Designing a minibinder against an Rha family transcriptional regulator from Thiothrix

Target sequence: MNAQMIIEKLGGTTATAKLLGIRPPSVTEWRKKNVVPALRIFQLRVLRPDLFGDQGTATPLVVETPAVGDERVGDGDGR

Starting binder sequence: SLMPAFVIFLIKLRAAGVPIARIEIIERAYDRVEAAMAAGDRRKTRREKRKMIRHLRRMGRYLERNGLMSRSVRRALQETIRVLQQ

Predicted complex (target, then binder):
Amino acid sequence: MNAQMIIEKLGGTTATAKLLGIRPPSVTEWRKKNVVPALRIFQLRVLRPDLFGDQGTATPLVVETPAVGDERVGDGDGR
Amino acid sequence: SLMPAFVIFLIKLRAAGVPIARIEIIERAYDRVEAAMAAGDRRKTRREKRKMIRHLRRMGRYLERNGLMSRSVRRALQETIRVLQQ
């Protein structure tokens, strides 16, 4: 599942940021780079297991294995 | 593992209403620990873990002073520190 699909399932950029307790520009960067940090994926599985729980959901969760491009973007908007 | 313990703590901090700027401090510390671990730099990993523990203890004092240190918050904080010390 790519970053855009994740964000849309959560109701858009602002809703995603509020759910995760982060600043909206961090979510915008995920969309731009098509990468959601592992910390945030784990956080979402805890907060919304109905959407991101067990891999047996209707939409297979494709875990991105990025070339370790920009892990800090998902969390590091404060820097 | 550090990530599950830290995520549980983050969720509880947000539920307790801790300001985002305070949470961002420990999130940045977490990122530095993870980056050092991913780089295989054992000396830097130890240093960053120690810095993160300092930030976590400062958060703990904030939680105590503001009446936000419930049993579940304390448990999540202590577990995160315990994992960092391994």
């Amino acid at each position: 599942m790519n970053a855009q699909m994740i964000i849309e399932k959560l109701g858009g950029t602002t809703a995603t940021a509020k759910l995760l307790g982060i600043r909206p520009p961090s979510v915008t960067e995920w969309r731009k780079k098509n990468v959601v940090p592992a910390l945030r994926i784990f956080q979402l599985r805890v907060l919304r297991p109905d959407l991101f729980g067990d891999q047996g959901t209707a939409t297979p969760l494709v875990v991105e294995t990025p070339a370790v491009g920009d892990e800090r973007v998902g969390d590091g908007d404060g820097r | 593992s550090l990530m599950p313990a830290f995520v549980i703590f983050l969720i509880k901090l947000r539920a307790a209403g801790v300001p985002i700027a305070r949470i961002e401090i420990i999130e940045r510390a977490y990122d530095r620990v993870e980056a050092a671990m991913a780089a295989g730099d054992r000396r830097k990993t130890r240093r960053e873990k120690r810095k993160m523990i300092r930030h976590l203890r400062r958060m703990g004092r904030y939680l105590e002073r503001n009446g936000l240190m419930s049993r579940s918050v304390r448990r999540a904080l202590q577990e995160t520190i315990r994992v960092l010390q391994q």

All structures and outcomes here are computed predictions, not measurements.

The first mutant makes R14I and E27N in the starting binder, which serves as the template until bettered. Binder R14 lies against target L20 and G21 and hydrogen bonds to their backbone, while binder E27 forms a salt bridge with target R40. Is this mutant predicted to bind worse than the template? Yes, far worse. It has no reliable placement on the target. Removing R14 should ease repulsion from nearby target R40, but the lost hydrogen bonding and charge pair probably matter more.

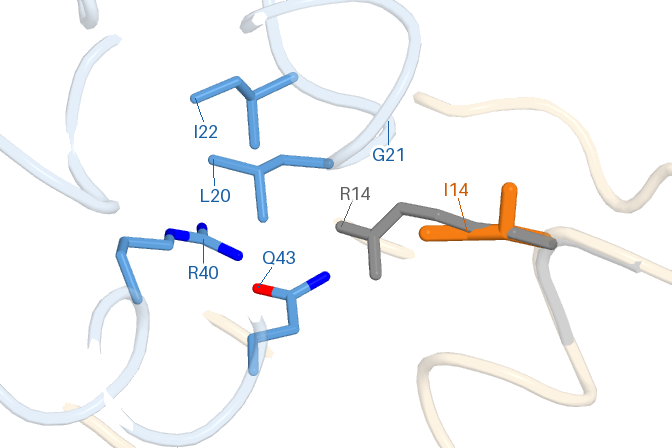
R14I overlaid on the template's pose near target L20, G21 and R40, with the old side chain gray, the new one orange and target residues blue. Dashes in these pictures mark polar contacts in a single prediction; the text goes by what most predictions agree on, which may be fewer bonds.

Binder P4 rests on target F42, and binder I20 on target I22 and R23. Is predicted binding enhanced by P4I with I20V? No, it is greatly diminished, and the docking becomes uncertain. Both replacements are nonpolar, so shape may matter at one or both sites.

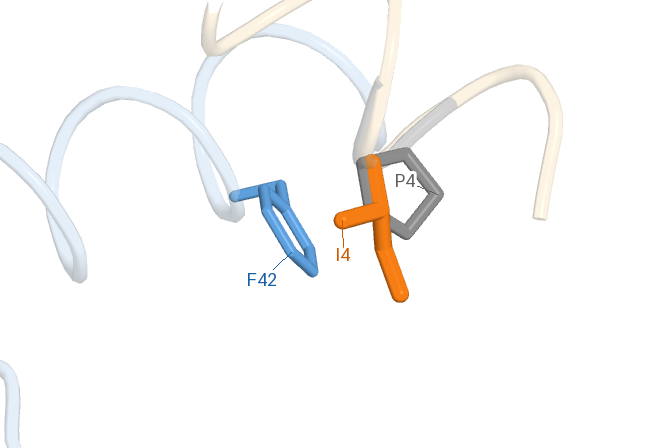
P4I on the template's pose, beside target F42.

E27R reverses the charge that pairs with target R40, and R28L replaces a binder residue with no lasting target contact. How does this mutant compare with the template? It is predicted to bind far worse. No dependable complex emerges, plausibly because an arginine facing R40 turns attraction into repulsion.

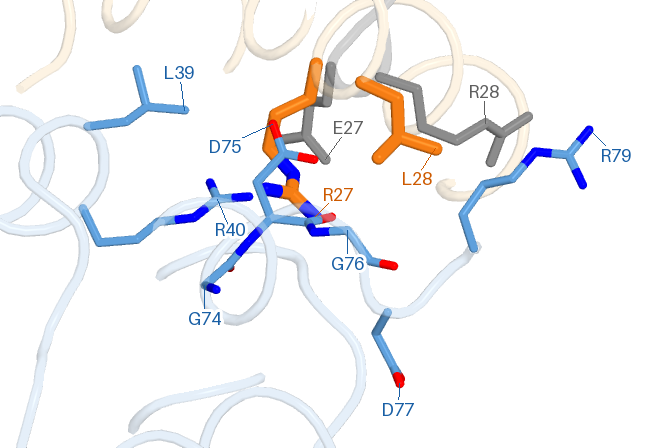
E27R and R28L on the template's pose, near target L39 and R40.

R14G removes the side chain that reaches target L20 and G21, and E24Y replaces a glutamate that lies along target R23 and forms a salt bridge with it. Does predicted binding rise? No, it falls sharply. The binder's position is unresolved, perhaps because each of its first two helices loses a polar anchor.

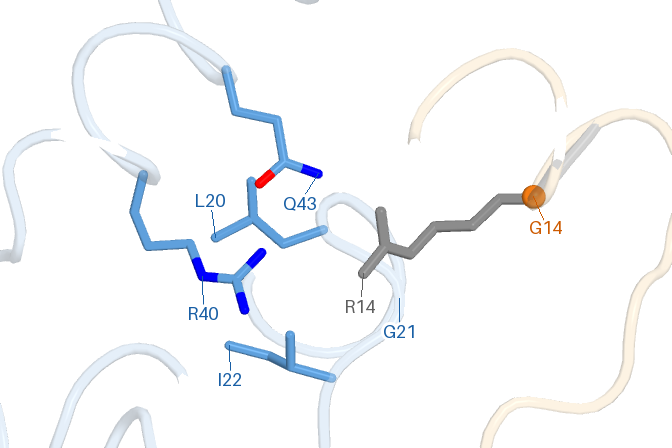
R14G on the template's pose, near target L20 and G21.

Binder F6 touches target L39, whereas binder D31 has no consistent partner on the target. Which way does predicted binding move with F6N and D31N? Steeply downward, with no clear binding mode. A small polar asparagine probably covers leucine poorly, though the two edits are not tested separately.

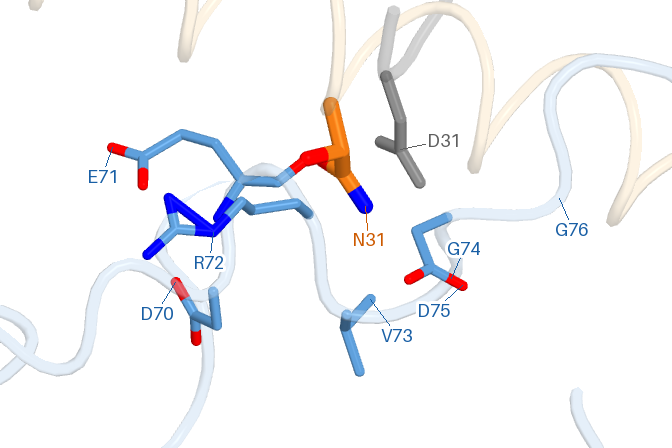
D31N, with target residues D70 to G76.

F6Y adds a hydroxyl to the ring against target L39, and E27M replaces the acidic partner of target R40. Is this mutant expected to bind worse than the template? Yes, much worse, and it cannot be placed with confidence. Methionine cannot form a salt bridge, which could explain the drop whether or not tyrosine is tolerated.

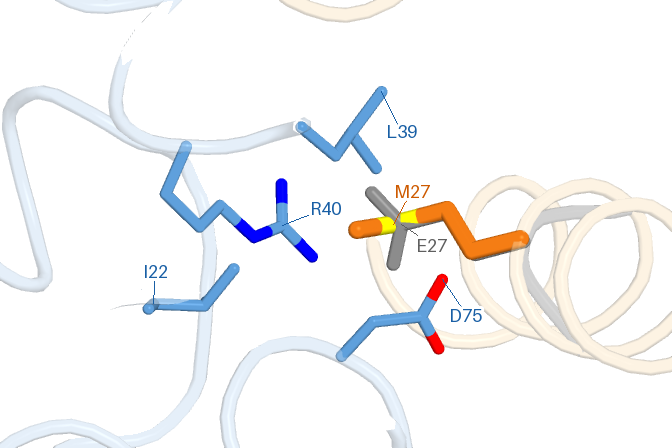
E27M on the template's pose, near target I22, L39 and R40.

Binder I20 contacts target I22 and R23, and binder E24 pairs with that same arginine. Do I20L and E24L enhance modelled binding? No, they weaken it greatly, leaving the arrangement of the chains in doubt. Leucine might lie along the arginine's carbon chain, but it offers nothing to the charged tip.

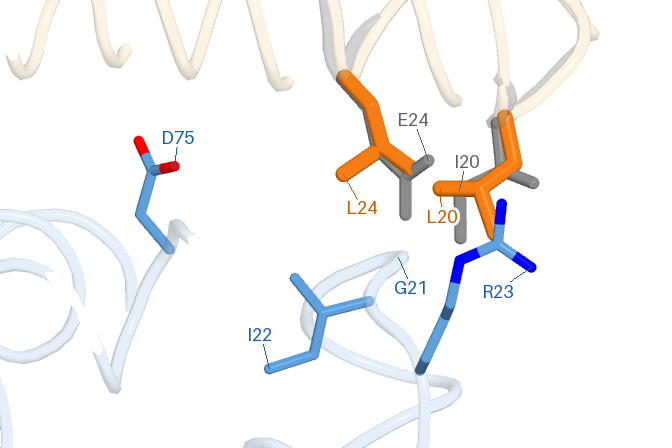
I20L and E24L on the template's pose, near target I22 and R23.

F6L removes the ring on target L39, and I20T puts a polar group in the position facing target I22 and R23. How does this binder compare with the template? Its predicted binding is far weaker. No convincing fit is found, possibly because smaller side chains thin the packing in two places at once.

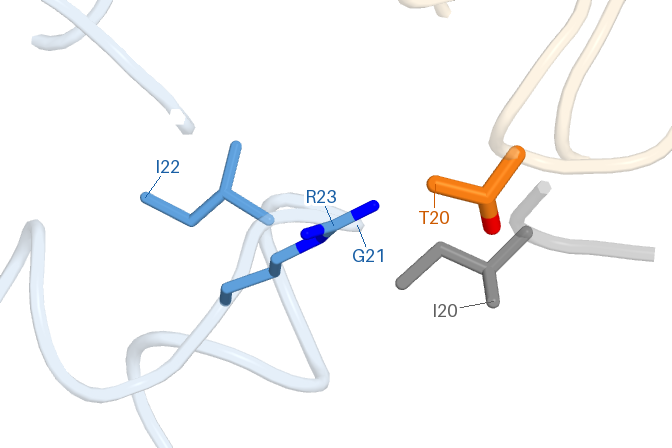
I20T beside target G21, I22 and R23.

E24Q and E27K alter the glutamates paired with target R23 and R40, respectively. Does computed binding rise? No, it falls a long way, and the docking is unreliable. Glutamine keeps roughly the shape of glutamate without its charge, and lysine reverses the charge, so electrostatics is the likely cause.

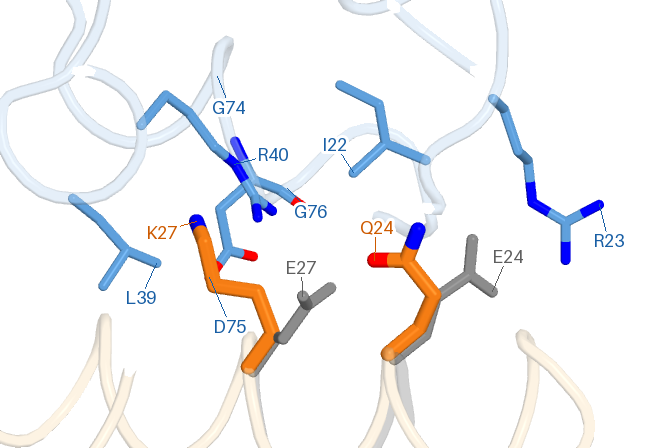
E24Q and E27K on the template's pose, near target R23 and R40.

E27D shortens the acid paired with target R40, and Y30F takes the hydroxyl off a ring touching target L39. In which direction does predicted binding go? Sharply downward. D27 keeps the salt bridge and F30 still meets L39, but binder P4 loses target F42. The shorter acid may pull the binder out of position, although the contacts do not fully explain so large a drop.

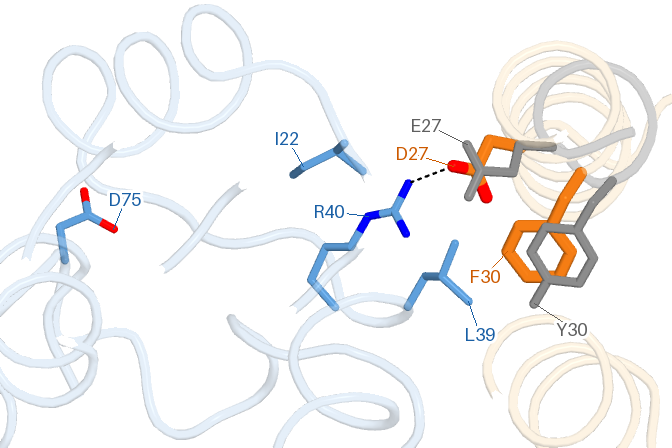
E27D and Y30F beside target L39 and R40.

Binder L10 sits against target L39, and binder E24 against target R23. Is the mutant with L10M and E24M predicted to bind worse than the template? Yes, by a wide margin. Its placement is uncertain. The lost charge pair is one plausible cause, and a more flexible side chain at position 10 is another.

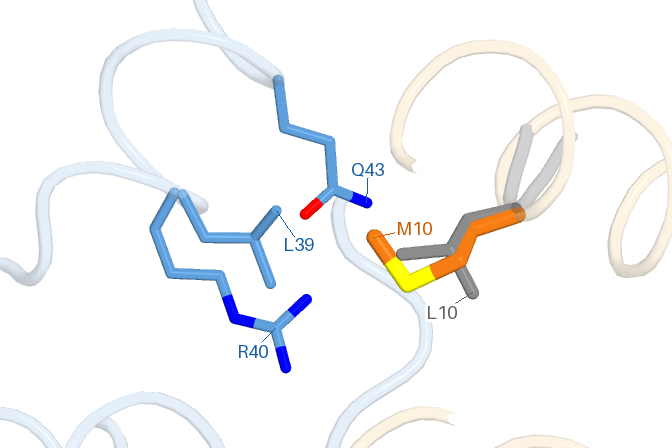
L10M on the template's pose, near target L39, R40 and Q43.

R14H changes the residue bonded to the backbone of target L20 and G21, and E27Y changes the partner of target R40. Is modelled binding enhanced? No, it is much diminished. The binder docks differently, with H14 on target F42 and Y27 on target L39, F42 and Q43. These ring contacts apparently do not make up for the original polar ones.

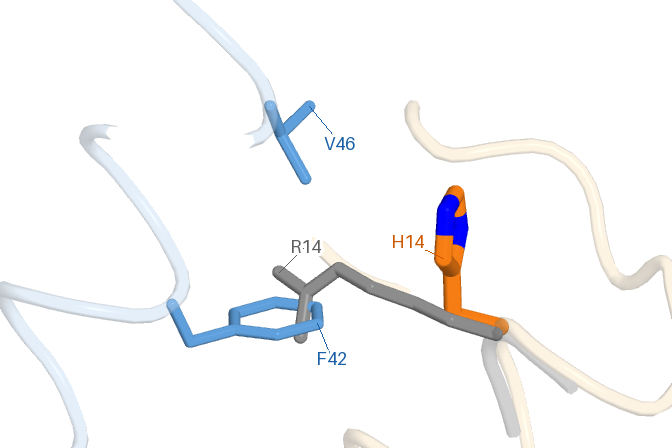
R14H near target F42 and V46, with the template overlaid on the mutant's pose.

E24R and E27L replace the acids that bridge to target R23 and R40. How does the mutant compare with the template? It is expected to bind far worse, and no trustworthy complex appears. Neither salt bridge can form, and binder R24 probably repels target R23.

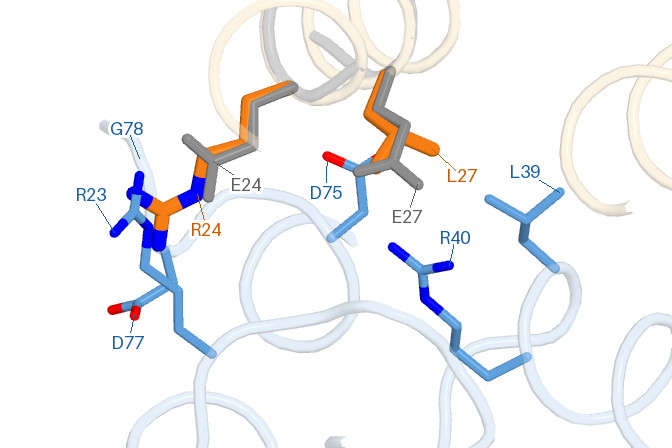
E24R and E27L on the template's pose, near target R23 and R40.

V7G deletes a first-helix side chain nestled among target L39, F42 and Q43, and Y30F again trims the ring on L39. Does predicted binding rise? Yes, it rises, and both edits enter the template. The binder shifts, and the backbone of G7 hydrogen bonds to target Q43. Binder I8 gains target F42, binder I11 gains Q43, and F30 stays on L39. Glycine usually destabilizes a helix, but here it may allow a closer approach, though its effect is not isolated from that of Y30F. Since F30 can be accommodated, E27D looks the likelier cause of the earlier drop.

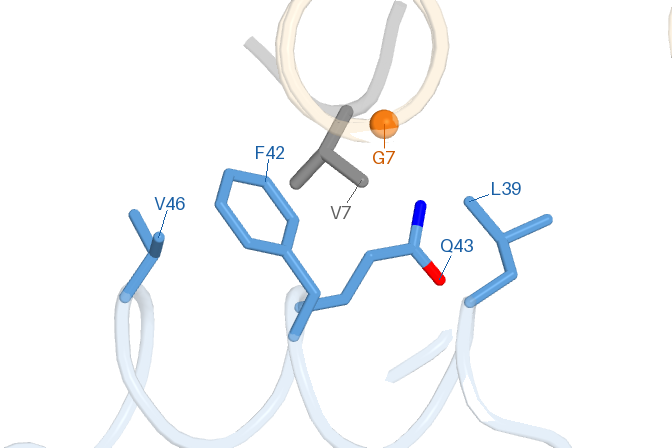
V7G among target L39, F42, Q43 and V46.

In the new template, binder M3 touches target A38, L39 and F42, while binder H55, on the third helix, makes no regular target contact. Which way does predicted binding move with M3I and H55K? Upward, and both edits are kept. The pose adjusts, I3 meets the same target residues, and K55 finds no stable partner. A stiffer, branched side chain may suit this nonpolar patch, but the contacts do not reveal which edit helps.

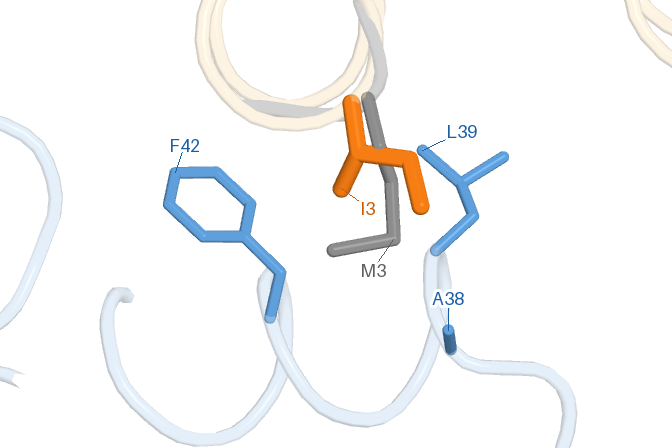
M3I near target A38, L39 and F42, with the template overlaid on the mutant's pose.

Binder L10 and F30 both lean on target L39. Is the mutant with L10Q and F30L predicted to bind worse than the template? Yes, far worse, so neither edit is kept. Q10 only grazes target L39, R40 and Q43, and L30 has no persistent contact. As the binder shifts, its R14 gains a hydrogen bond to the backbone of target L20, but its I3, G7 and I11 lose target F42, Q43 and L47, respectively. Poorer nonpolar cover around L39 seems to unseat the first helix.

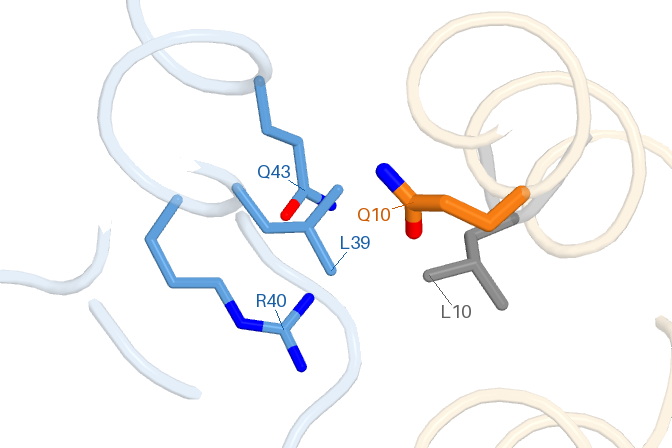
L10Q beside target L39, R40 and Q43.

E27K reverses the charge facing target R40, and E79S changes a fourth-helix residue with no sustained target contact. Is computed binding enhanced? No, it is severely diminished, and the template stands. The mutant has no well-defined docking. Repulsion from R40 is the likely reason, in keeping with the other mutants that put a positive charge here.

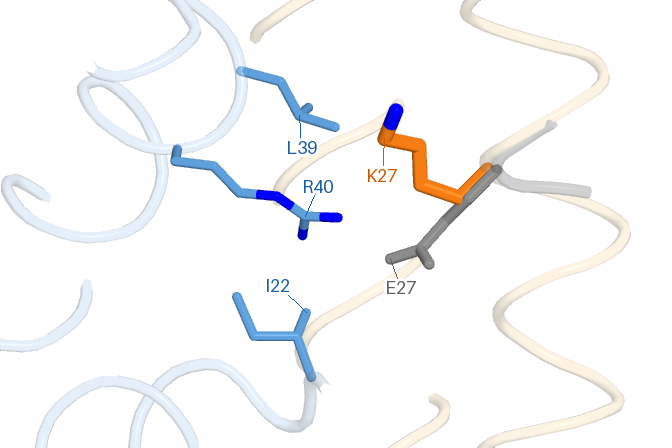
E27K on the template's pose, near target I22, L39 and R40.

Binder I23 and M37 lie on the second helix, and neither touches the target consistently. After I23K and M37E, how does the binder compare with the template? It is predicted to bind better, and both edits are carried forward. The pose shifts, K23 hydrogen bonds to the backbone of target G21, and binder I20 picks up contact with target I22. E37 has no steady partner. Lysine's long reach and amino tip probably add an anchor, although a contribution from M37E cannot be excluded.

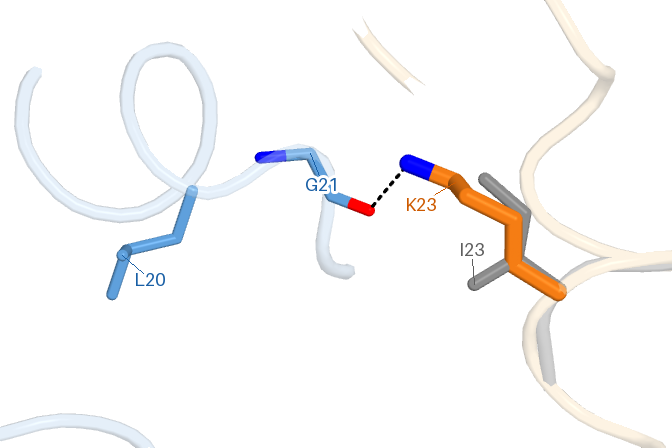
I23K near target L20 and G21, with the template overlaid on the mutant's pose.

The best design overall carries M3I, V7G, I23K, Y30F, M37E and H55K, and is predicted to bind far better than the start, with a confidently modelled interface.

Final sequence: SLIPAFGIFLIKLRAAGVPIARKEIIERAFDRVEAAEAAGDRRKTRREKRKMIRKLRRMGRYLERNGLMSRSVRRALQETIRVLQQ

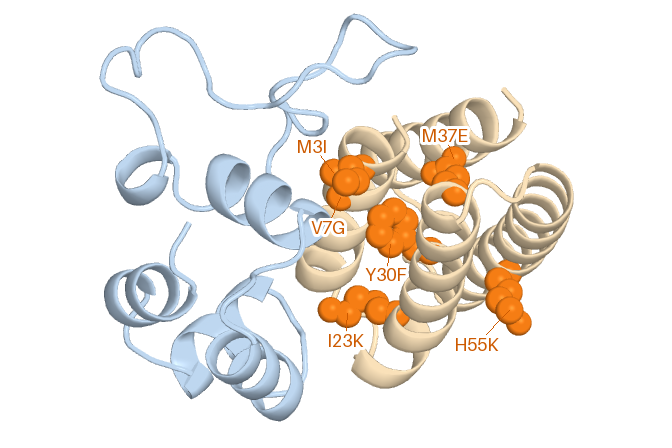
The final complex, with the target pale blue, the binder pale orange and side chains that differ from the start as orange spheres.

The predictions favor a binder that covers the target's helical surface from A38 to L47 with nonpolar side chains. Binder I3, P4 and I8 gather on target F42, the rings of binder F6 and F30 meet target L39, and binder I11 reaches target Q43, V46 and L47. Glycine at position 7 appears to suit a close fit, offering its backbone to Q43. Leucine remains the safer choice at position 10, although it is not among the final contacts.

Beside this patch, the predictions favor glutamates at binder positions 24 and 27, paired with target R23 and R40. They also favor long hydrogen bond donors directed at the target's backbone: binder R14 ends up bonded to K18 and L19, and binder K23 to G21. Binder I20 supplies a branched nonpolar side chain against the target's G21 to R23 loop.

The changes to avoid are neutralizing or reversing either glutamate, shortening E27, replacing binder P4, R14 or I20, and putting smaller or more polar side chains at positions 6, 10 and 30 around target L39. Because every mutant pairs two edits, each of these preferences is an inference, best supported where it recurs, as with the two glutamates.